# Designing a minibinder for a Jahgtovirus DNA endonuclease

An exposed β-strand poses a chemical problem: its backbone already hydrogen-bonds to water, and a binder must replace that water while accommodating the nonpolar and charged side chains nearby. Our target, a DNA endonuclease from Jahgtovirus (possibly one domain of it), offers such a site to a 94-residue minibinder.

Target sequence: MSQVQTVKVYAEIKGFPNYSVAPDGEVFSINRGRPLKWYRGKGCERPHVTLFNNGVSSKLFVATLVAKAFVPNPKPNVYKYVRYKDGNSANNHWSNLEWCRNQTGSKYGKS

Starting binder: QRRLRRLRRRYQRQIESMERQIRRYYREYNFSLFSPEQPGRRYFFRQPLPGGGTLWIPFDPGQFARDMDRALRNLRRQARRHYERFLRRLERQQ

Modelled complex:
Amino acid sequence: MSQVQTVKVYAEIKGFPNYSVAPDGEVFSINRGRPLKWYRGKGCERPHVTLFNNGVSSKLFVATLVAKAFVPNPKPNVYKYVRYKDGNSANNHWSNLEWCRNQTGSKYGKS
Amino acid sequence: QRRLRRLRRRYQRQIESMERQIRRYYREYNFSLFSPEQPGRRYFFRQPLPGGGTLWIPFDPGQFARDMDRALRNLRRQARRHYERFLRRLERQQ
Repeated sequence: MSQVQTVKVYAEIKGFPNYSVAPDGEVFSINRGRPLKWYRGKGCERPHVTLFNNGVSSKLFVATLVAKAFVPNPKPNVYKYVRYKDGNSANNHWSNLEWCRNQTGSKYGKS
Repeated sequence: QRRLRRLRRRYQRQIESMERQIRRYYREYNFSLFSPEQPGRRYFFRQPLPGGGTLWIPFDPGQFARDMDRALRNLRRQARRHYERFLRRLERQQ
């Protein structure tokens, strides 16, 4: 008896058609068929991923990717940054993220 | 023949489970939480296949908000078409 597989929601990442992001922070490589590892830069608390498009790479914060896709921004012209509600940068689940006015923490934390 | 029938039945059960899971996602996220400030952003359900591989099934959160039952019917039809295409590929490889 085969088990029923879990359905998961993803959103496109604009500018990076080979990748998608889930509400829990998982970044999926469509071409590789598996999730990417998160990385932290030296002295940087927030995890990021490196995404490629047409041979050009970019380092993008996981929290920003999740928030742009799954967290409504009530004042987009004012709230430019993303913060962790519980202060834990390992928890990039959409429910732990909110848009805010002031940069908090990492130098890569702005939206 | 018999292997393909078993696989087809697994797909049907998976499609039925998909509807329950999506209704739960709809309640949890209330799809209106998907920001209207991002028009044209595409959303997908990722559906693993019982025989391996993955379907990426596009959906419109706005359609779900307007008429969830119609949106689910469209999604089920789309998933079934993908399963039938996948099964036909397996048949040709044998």

Nothing was tested at the bench; all structures and effects on binding are a model's predictions.

The starting binder pairs its first strand with the target's strand from Lys8 to Glu12, with helices and loops gathered alongside. Below, target residues are always labelled as such, and all others belong to the binder. Each design makes one swap in the best design so far and is compared with it.

## 1. R42P

Arg42, in the first strand, rests against target Glu12 and hydrogen-bonds through its backbone to that residue's backbone and side chain. What happens with proline here?

Prediction: The design scores about level with the start, which is retained. Pro42 keeps the packing and backbone pairing but, lacking an amide hydrogen, loses the bond to the glutamate side chain. Arg41 trades a bond to the backbone of target Glu12 for one to that of target Lys68, perhaps compensating.

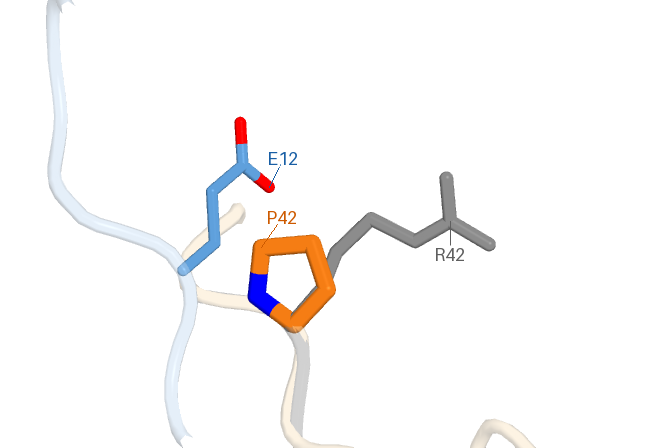
R42P beside target Glu12, with the old side chain gray, the new one orange and the target blue. Here and below, any dashes link polar atoms that lie close in one sampled model; a bond that most other predictions lack is treated as absent in the text.

## 2. E28P

Glu28, at the start of the second helix, has no lasting contact with the target. How does proline fare in its place?

Prediction: The calculation favors the swap, and E28P is carried forward. Pro28 makes no steady contact either, but Tyr26 replaces Tyr25 against target Val9, Glu37 reaches target Lys68, and the first helix gives up packing on target Val4 and Thr6. Proline often suits a helix's first turn and may settle this corner of the binder.

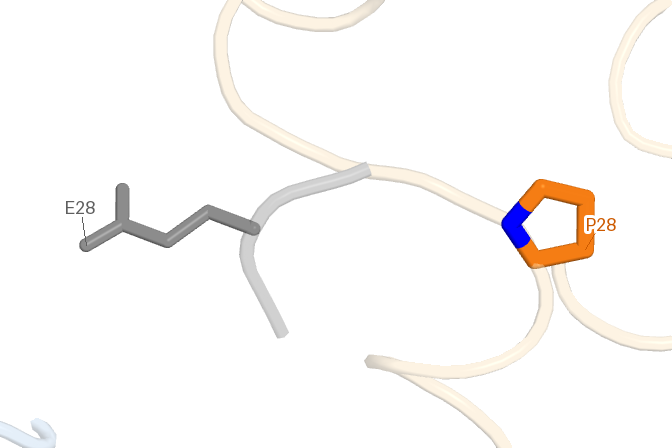
E28P, with the old binder laid onto the new pose and no target residue close enough to draw.

## 3. Y29L

Tyr29, in the second helix, touched target Trp94 at the start but now has no steady partner. What does leucine do here?

Prediction: Predicted affinity is essentially unchanged, and the swap is set aside. Leu29 also stays clear of the target, and Glu37 leaves target Lys68. The aromatic ring seems dispensable.

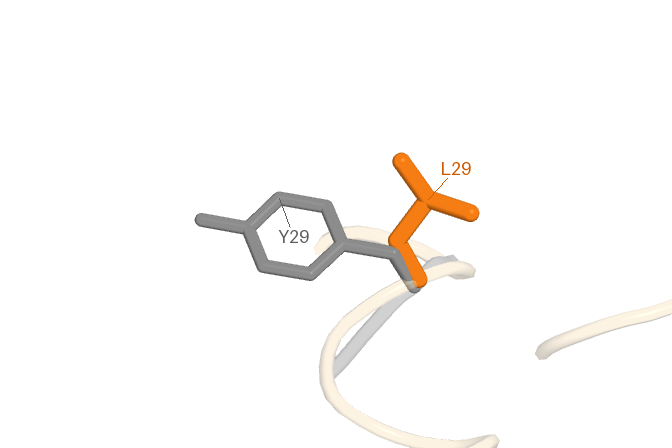
Y29L, with no target residue near enough to show.

## 4. Y26W

Tyr26, in the loop after the first helix, lies against target Val9. How does the larger tryptophan compare?

Prediction: It scores below the best design so far, so tyrosine stays. Trp26 makes no lasting target contact, suggesting that the bulkier ring cannot settle against the valine.

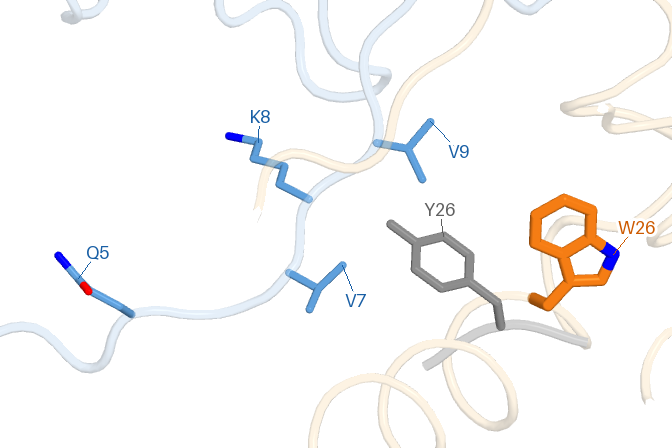
Y26W with target Gln5, Val7, Lys8 and Val9.

## 5. R42P

Arg42 still leans on and hydrogen-bonds to target Glu12. What does proline do with Pro28 in place?

Prediction: This time the calculation disfavors it, and Arg42 remains. The bond to the side chain of target Glu12 again disappears, and Glu37 loses target Lys68. A swap's effect can evidently depend on the rest of the design.

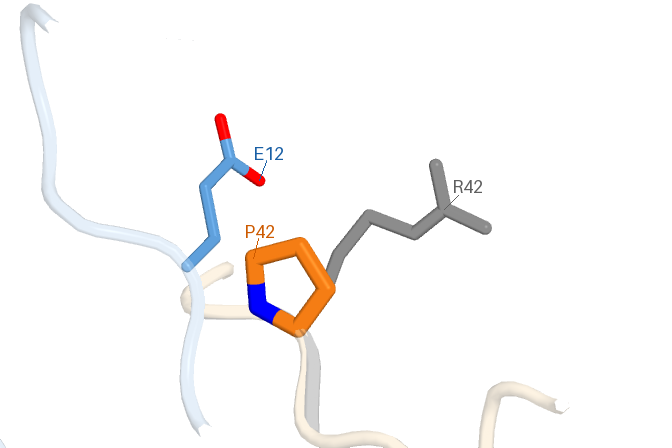
R42P and target Glu12.

## 6. F45L

Phe45, in the first strand, covers target Val7 and Val9. What follows from leucine, also nonpolar but smaller?

Prediction: Predicted affinity falls sharply, and the swap is dropped. Leu45 still touches both valines, and Tyr43 now reaches target Val9 too, so the contacts alone do not explain the loss. The broad phenyl ring may fill this space more completely.

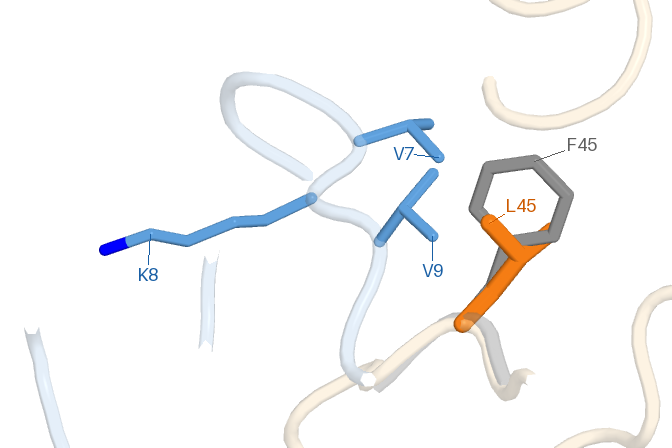
F45L with target Val7, Lys8 and Val9.

## 7. F45Q

Suppose Phe45, over target Val7 and Val9, becomes glutamine, which is polar but uncharged. How does the design respond?

Prediction: It scores far below the best design so far. Gln45 holds only target Val7, the binder shifts, and Met18 and Gln21 both let go of that valine. An amide is probably a poor cover for this nonpolar patch.

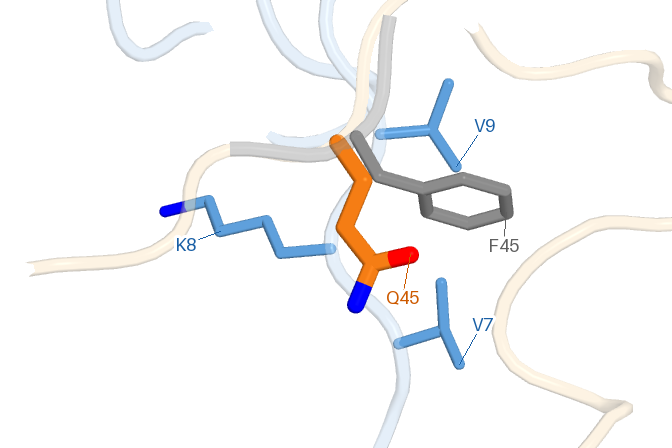
F45Q beside target Val7, Lys8 and Val9.

## 8. R42Q

Arg42 sets a positive charge beside its partner, target Glu12. What if it becomes neutral glutamine?

Prediction: Predicted affinity probably falls, and arginine is kept. Gln42 preserves the hydrogen bonds and packing, while Phe44 also meets target Glu12. Glutamine and proline both remove the charge, which may matter, although the level result in design 1 argues for caution.

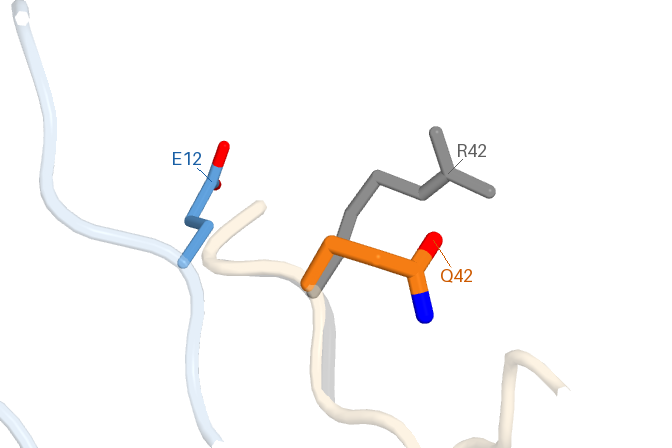
R42Q next to target Glu12.

## 9. F34H

Phe34, in the loop after the second helix, nestles against target Val9 and Phe70. How does histidine's smaller, more polar ring do?

Prediction: The calculation strongly disfavors it. His34 has no steady target contact and Leu33 loses target Trp94, though Phe31 gains target Val9. Phe34, which stays, likely anchors the loop on a hydrophobic surface.

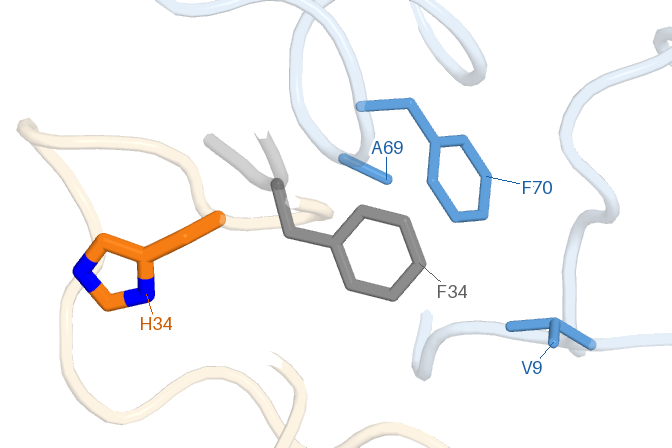
F34H with target Val9, Ala69 and Phe70.

## 10. F44L

Phe44, in the first strand, pairs with target Tyr10 backbone to backbone. Does changing its side chain to leucine matter?

Prediction: Predicted affinity falls steeply, so Phe44 is kept. Leu44 retains its own pairing, but Arg46 loses its backbone bond to target Lys8, and Arg42 its bond to the side chain of target Glu12. The ring may help hold the strand in shape.

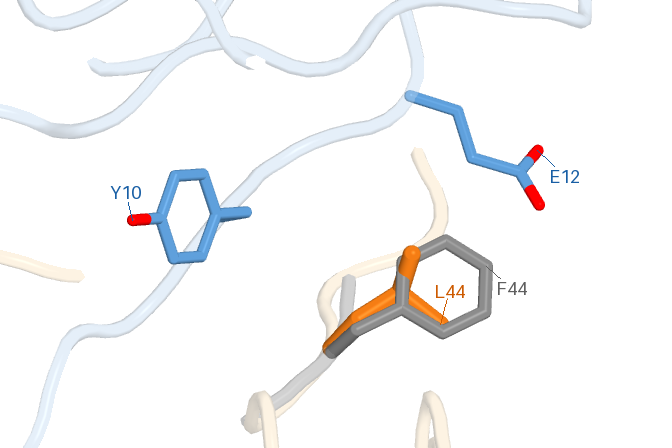
F44L with target Tyr10 and Glu12.

## 11. F45E

Phe45 spans target Val7 and Val9. What does negatively charged glutamate do there?

Prediction: This design lands far below the best design so far. Glu45 touches only target Val7, and the pose moves, with Tyr29 meeting that valine as Met18 and Gln21 leave. Burying a charge is costly, but the missing ring is the likeliest cause shared with leucine and glutamine.

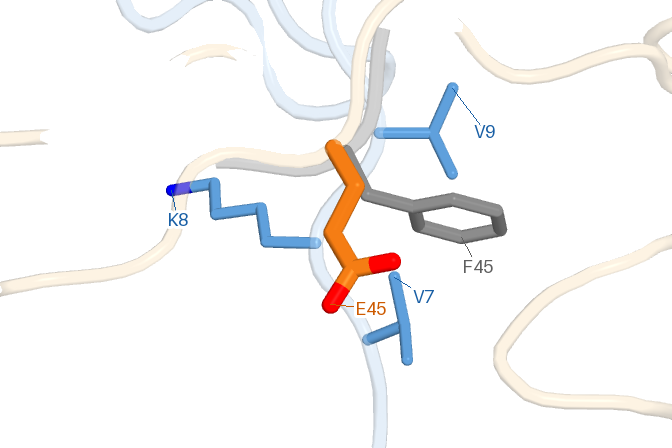
F45E near target Val7, Lys8 and Val9.

## 12. F31W

Phe31, in the second helix, only grazes target Val9. What difference does tryptophan make?

Prediction: The calculation has no clear preference, so Phe31 stays. Trp31 also just brushes the valine. Tyr26 and Gly40 gain hydrogen bonds to target Gln5 and Lys14 respectively, while Glu37 loses target Lys68. The position appears peripheral.

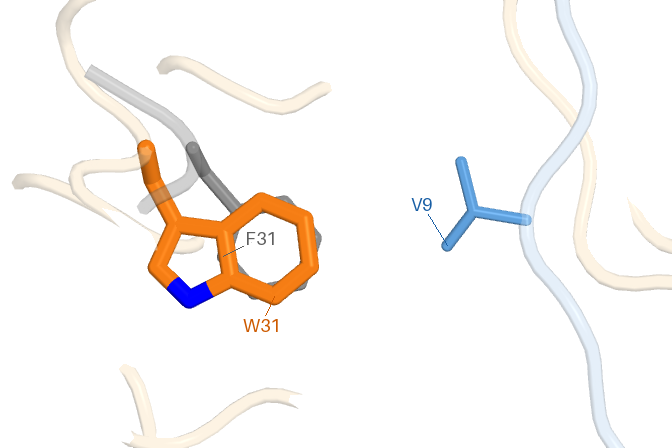
F31W and target Val9.

## 13. I22E

Ile22, in the first helix, presses on target Val7. How does glutamate fare here?

Prediction: The swap is heavily disfavored by the calculation and is discarded. The model cannot place the binder reliably, so no new contacts can be read. A carboxylate would probably have to shed water beside the valine with nothing to offset its charge.

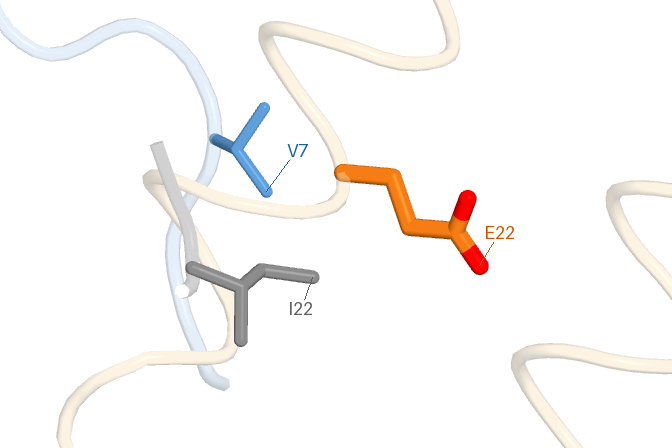
I22E laid onto the earlier design's pose, with target Val7.

## 14. R46L

Arg46, in the first strand, pairs with the backbone of target Lys8 and lies across target Tyr10 and Phe28. What happens with leucine against these rings?

Prediction: Predicted affinity falls, and arginine remains. Leu46 keeps the same partners, so the contacts offer no clear explanation. Arginine's reach, or the attraction between its cation and aromatic rings, may be what leucine lacks.

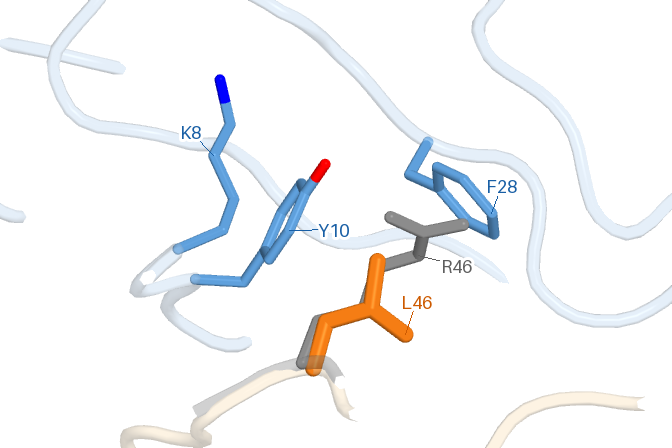
R46L with target Lys8, Tyr10 and Phe28.

## 15. Y43F

Tyr43, in the first strand, sits on target Ala11 and Phe70 and hydrogen-bonds to the backbone of target Ala69. What does removing its hydroxyl do?

Prediction: The design scores about the same, and tyrosine is retained. Phe43 keeps the packing without the hydrogen bond, while Tyr26 gains a bond to the backbone of target Val9. The hydroxyl seems to add little overall.

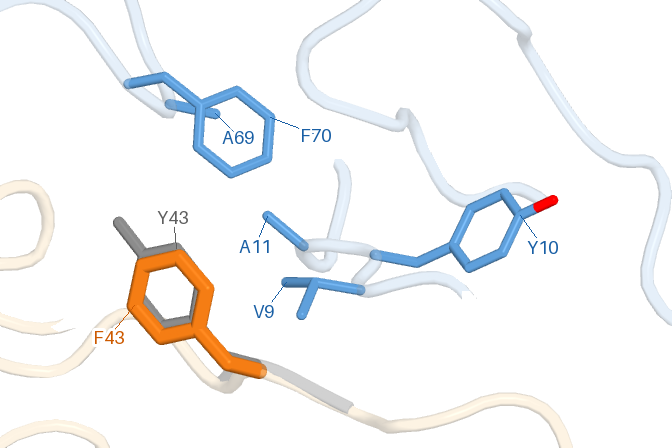
Y43F among target Val9, Tyr10, Ala11, Ala69 and Phe70.

## 16. F44R

Phe44 meets target Tyr10 through its backbone. How does a long, charged arginine compare?

Prediction: It scores below the best design so far. Arg44 keeps the pairing and even adds a hydrogen bond to target Ser20, so the contacts do not account for the drop. As with leucine, the ring's support for the strand may be missed.

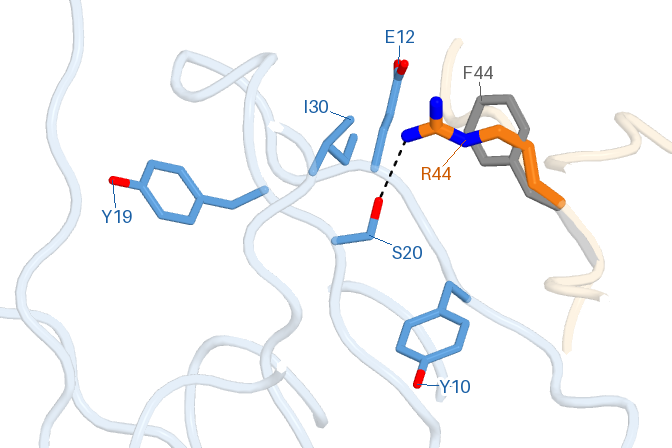
F44R with target Tyr10, Glu12, Tyr19, Ser20 and Ile30.

## 17. Y43D

Tyr43 contacts target Ala11, Ala69 and Phe70. What if it becomes a short, acidic aspartate?

Prediction: Predicted affinity falls a long way, no dependable pose emerges, and Tyr43 stays. Since phenylalanine is tolerated, the likely causes are the lost ring and a charge facing nonpolar groups.

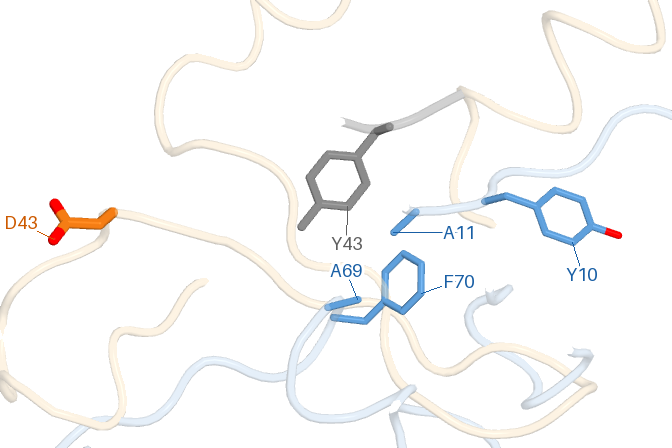
Y43D laid onto the earlier design's pose, with target Tyr10, Ala11, Ala69 and Phe70.

## 18. R27S

Arg27, in the loop between Tyr26 and Pro28, has no persistent target contact. What does a small serine do here?

Prediction: The design scores above the best design so far, and R27S is kept. Ser27 has no steady contact either, so any explanation is indirect. Serine often caps the start of a helix and may stabilize the turn into Pro28.

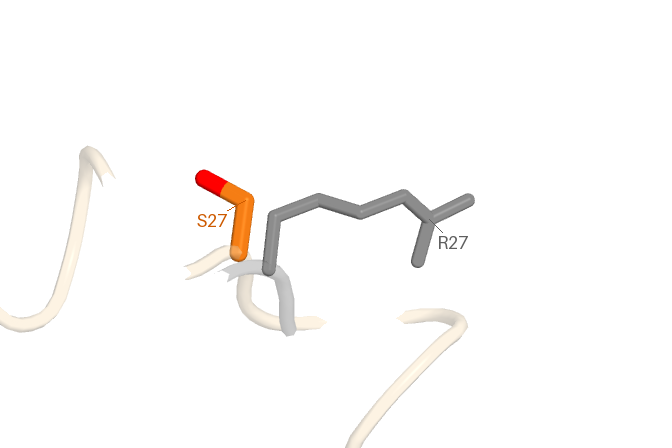
R27S, with no target residue within drawing range.

## The resulting design

The best design overall carries E28P and R27S. It scores far above the start, and its interface is predicted with confidence.

Final binder: QRRLRRLRRRYQRQIESMERQIRRYYSPYNFSLFSPEQPGRRYFFRQPLPGGGTLWIPFDPGQFARDMDRALRNLRRQARRHYERFLRRLERQQ

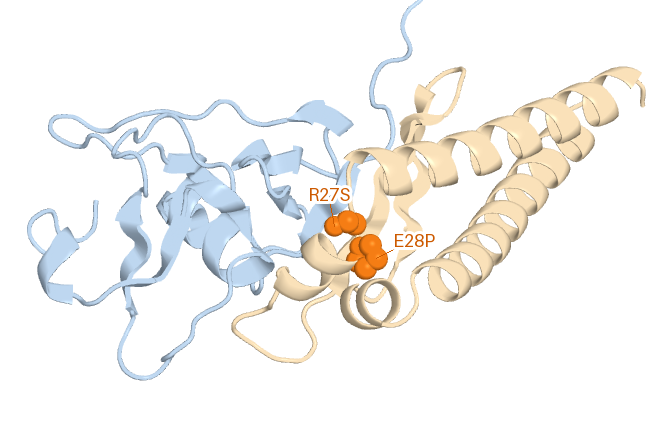
The final complex, with the target pale blue, the binder pale orange and the E28P and R27S side chains as orange spheres.

## What this target wants from a binder

The predictions favor a strand paired with target Lys8, Tyr10 and Glu12 and flanked by nonpolar packing. Phe45 covers target Val7 and Val9, and even leucine is a poor substitute. Ile22 adds cover for target Val7, Tyr26 fits target Val9 better than tryptophan does, and Phe34 ends up against target Pro23, Phe70 and Trp94. Position 43 calls for an aromatic ring over target Ala11 and Phe70, with the hydroxyl optional.

Along the strand, the calculation also prefers phenylalanine at 44, arginine at 46 against target Tyr10 and Phe28, and probably arginine at 42, which forms a salt bridge with target Glu12 in the final model.

The predictions argue against polar or acidic side chains on the hydrophobic patches, and against trading the strand's phenylalanines for leucine. Both computed gains come from Ser27 and Pro28, which lack steady target contacts. This suggests keeping the interface anchors and choosing residues that suit the turn between the helices.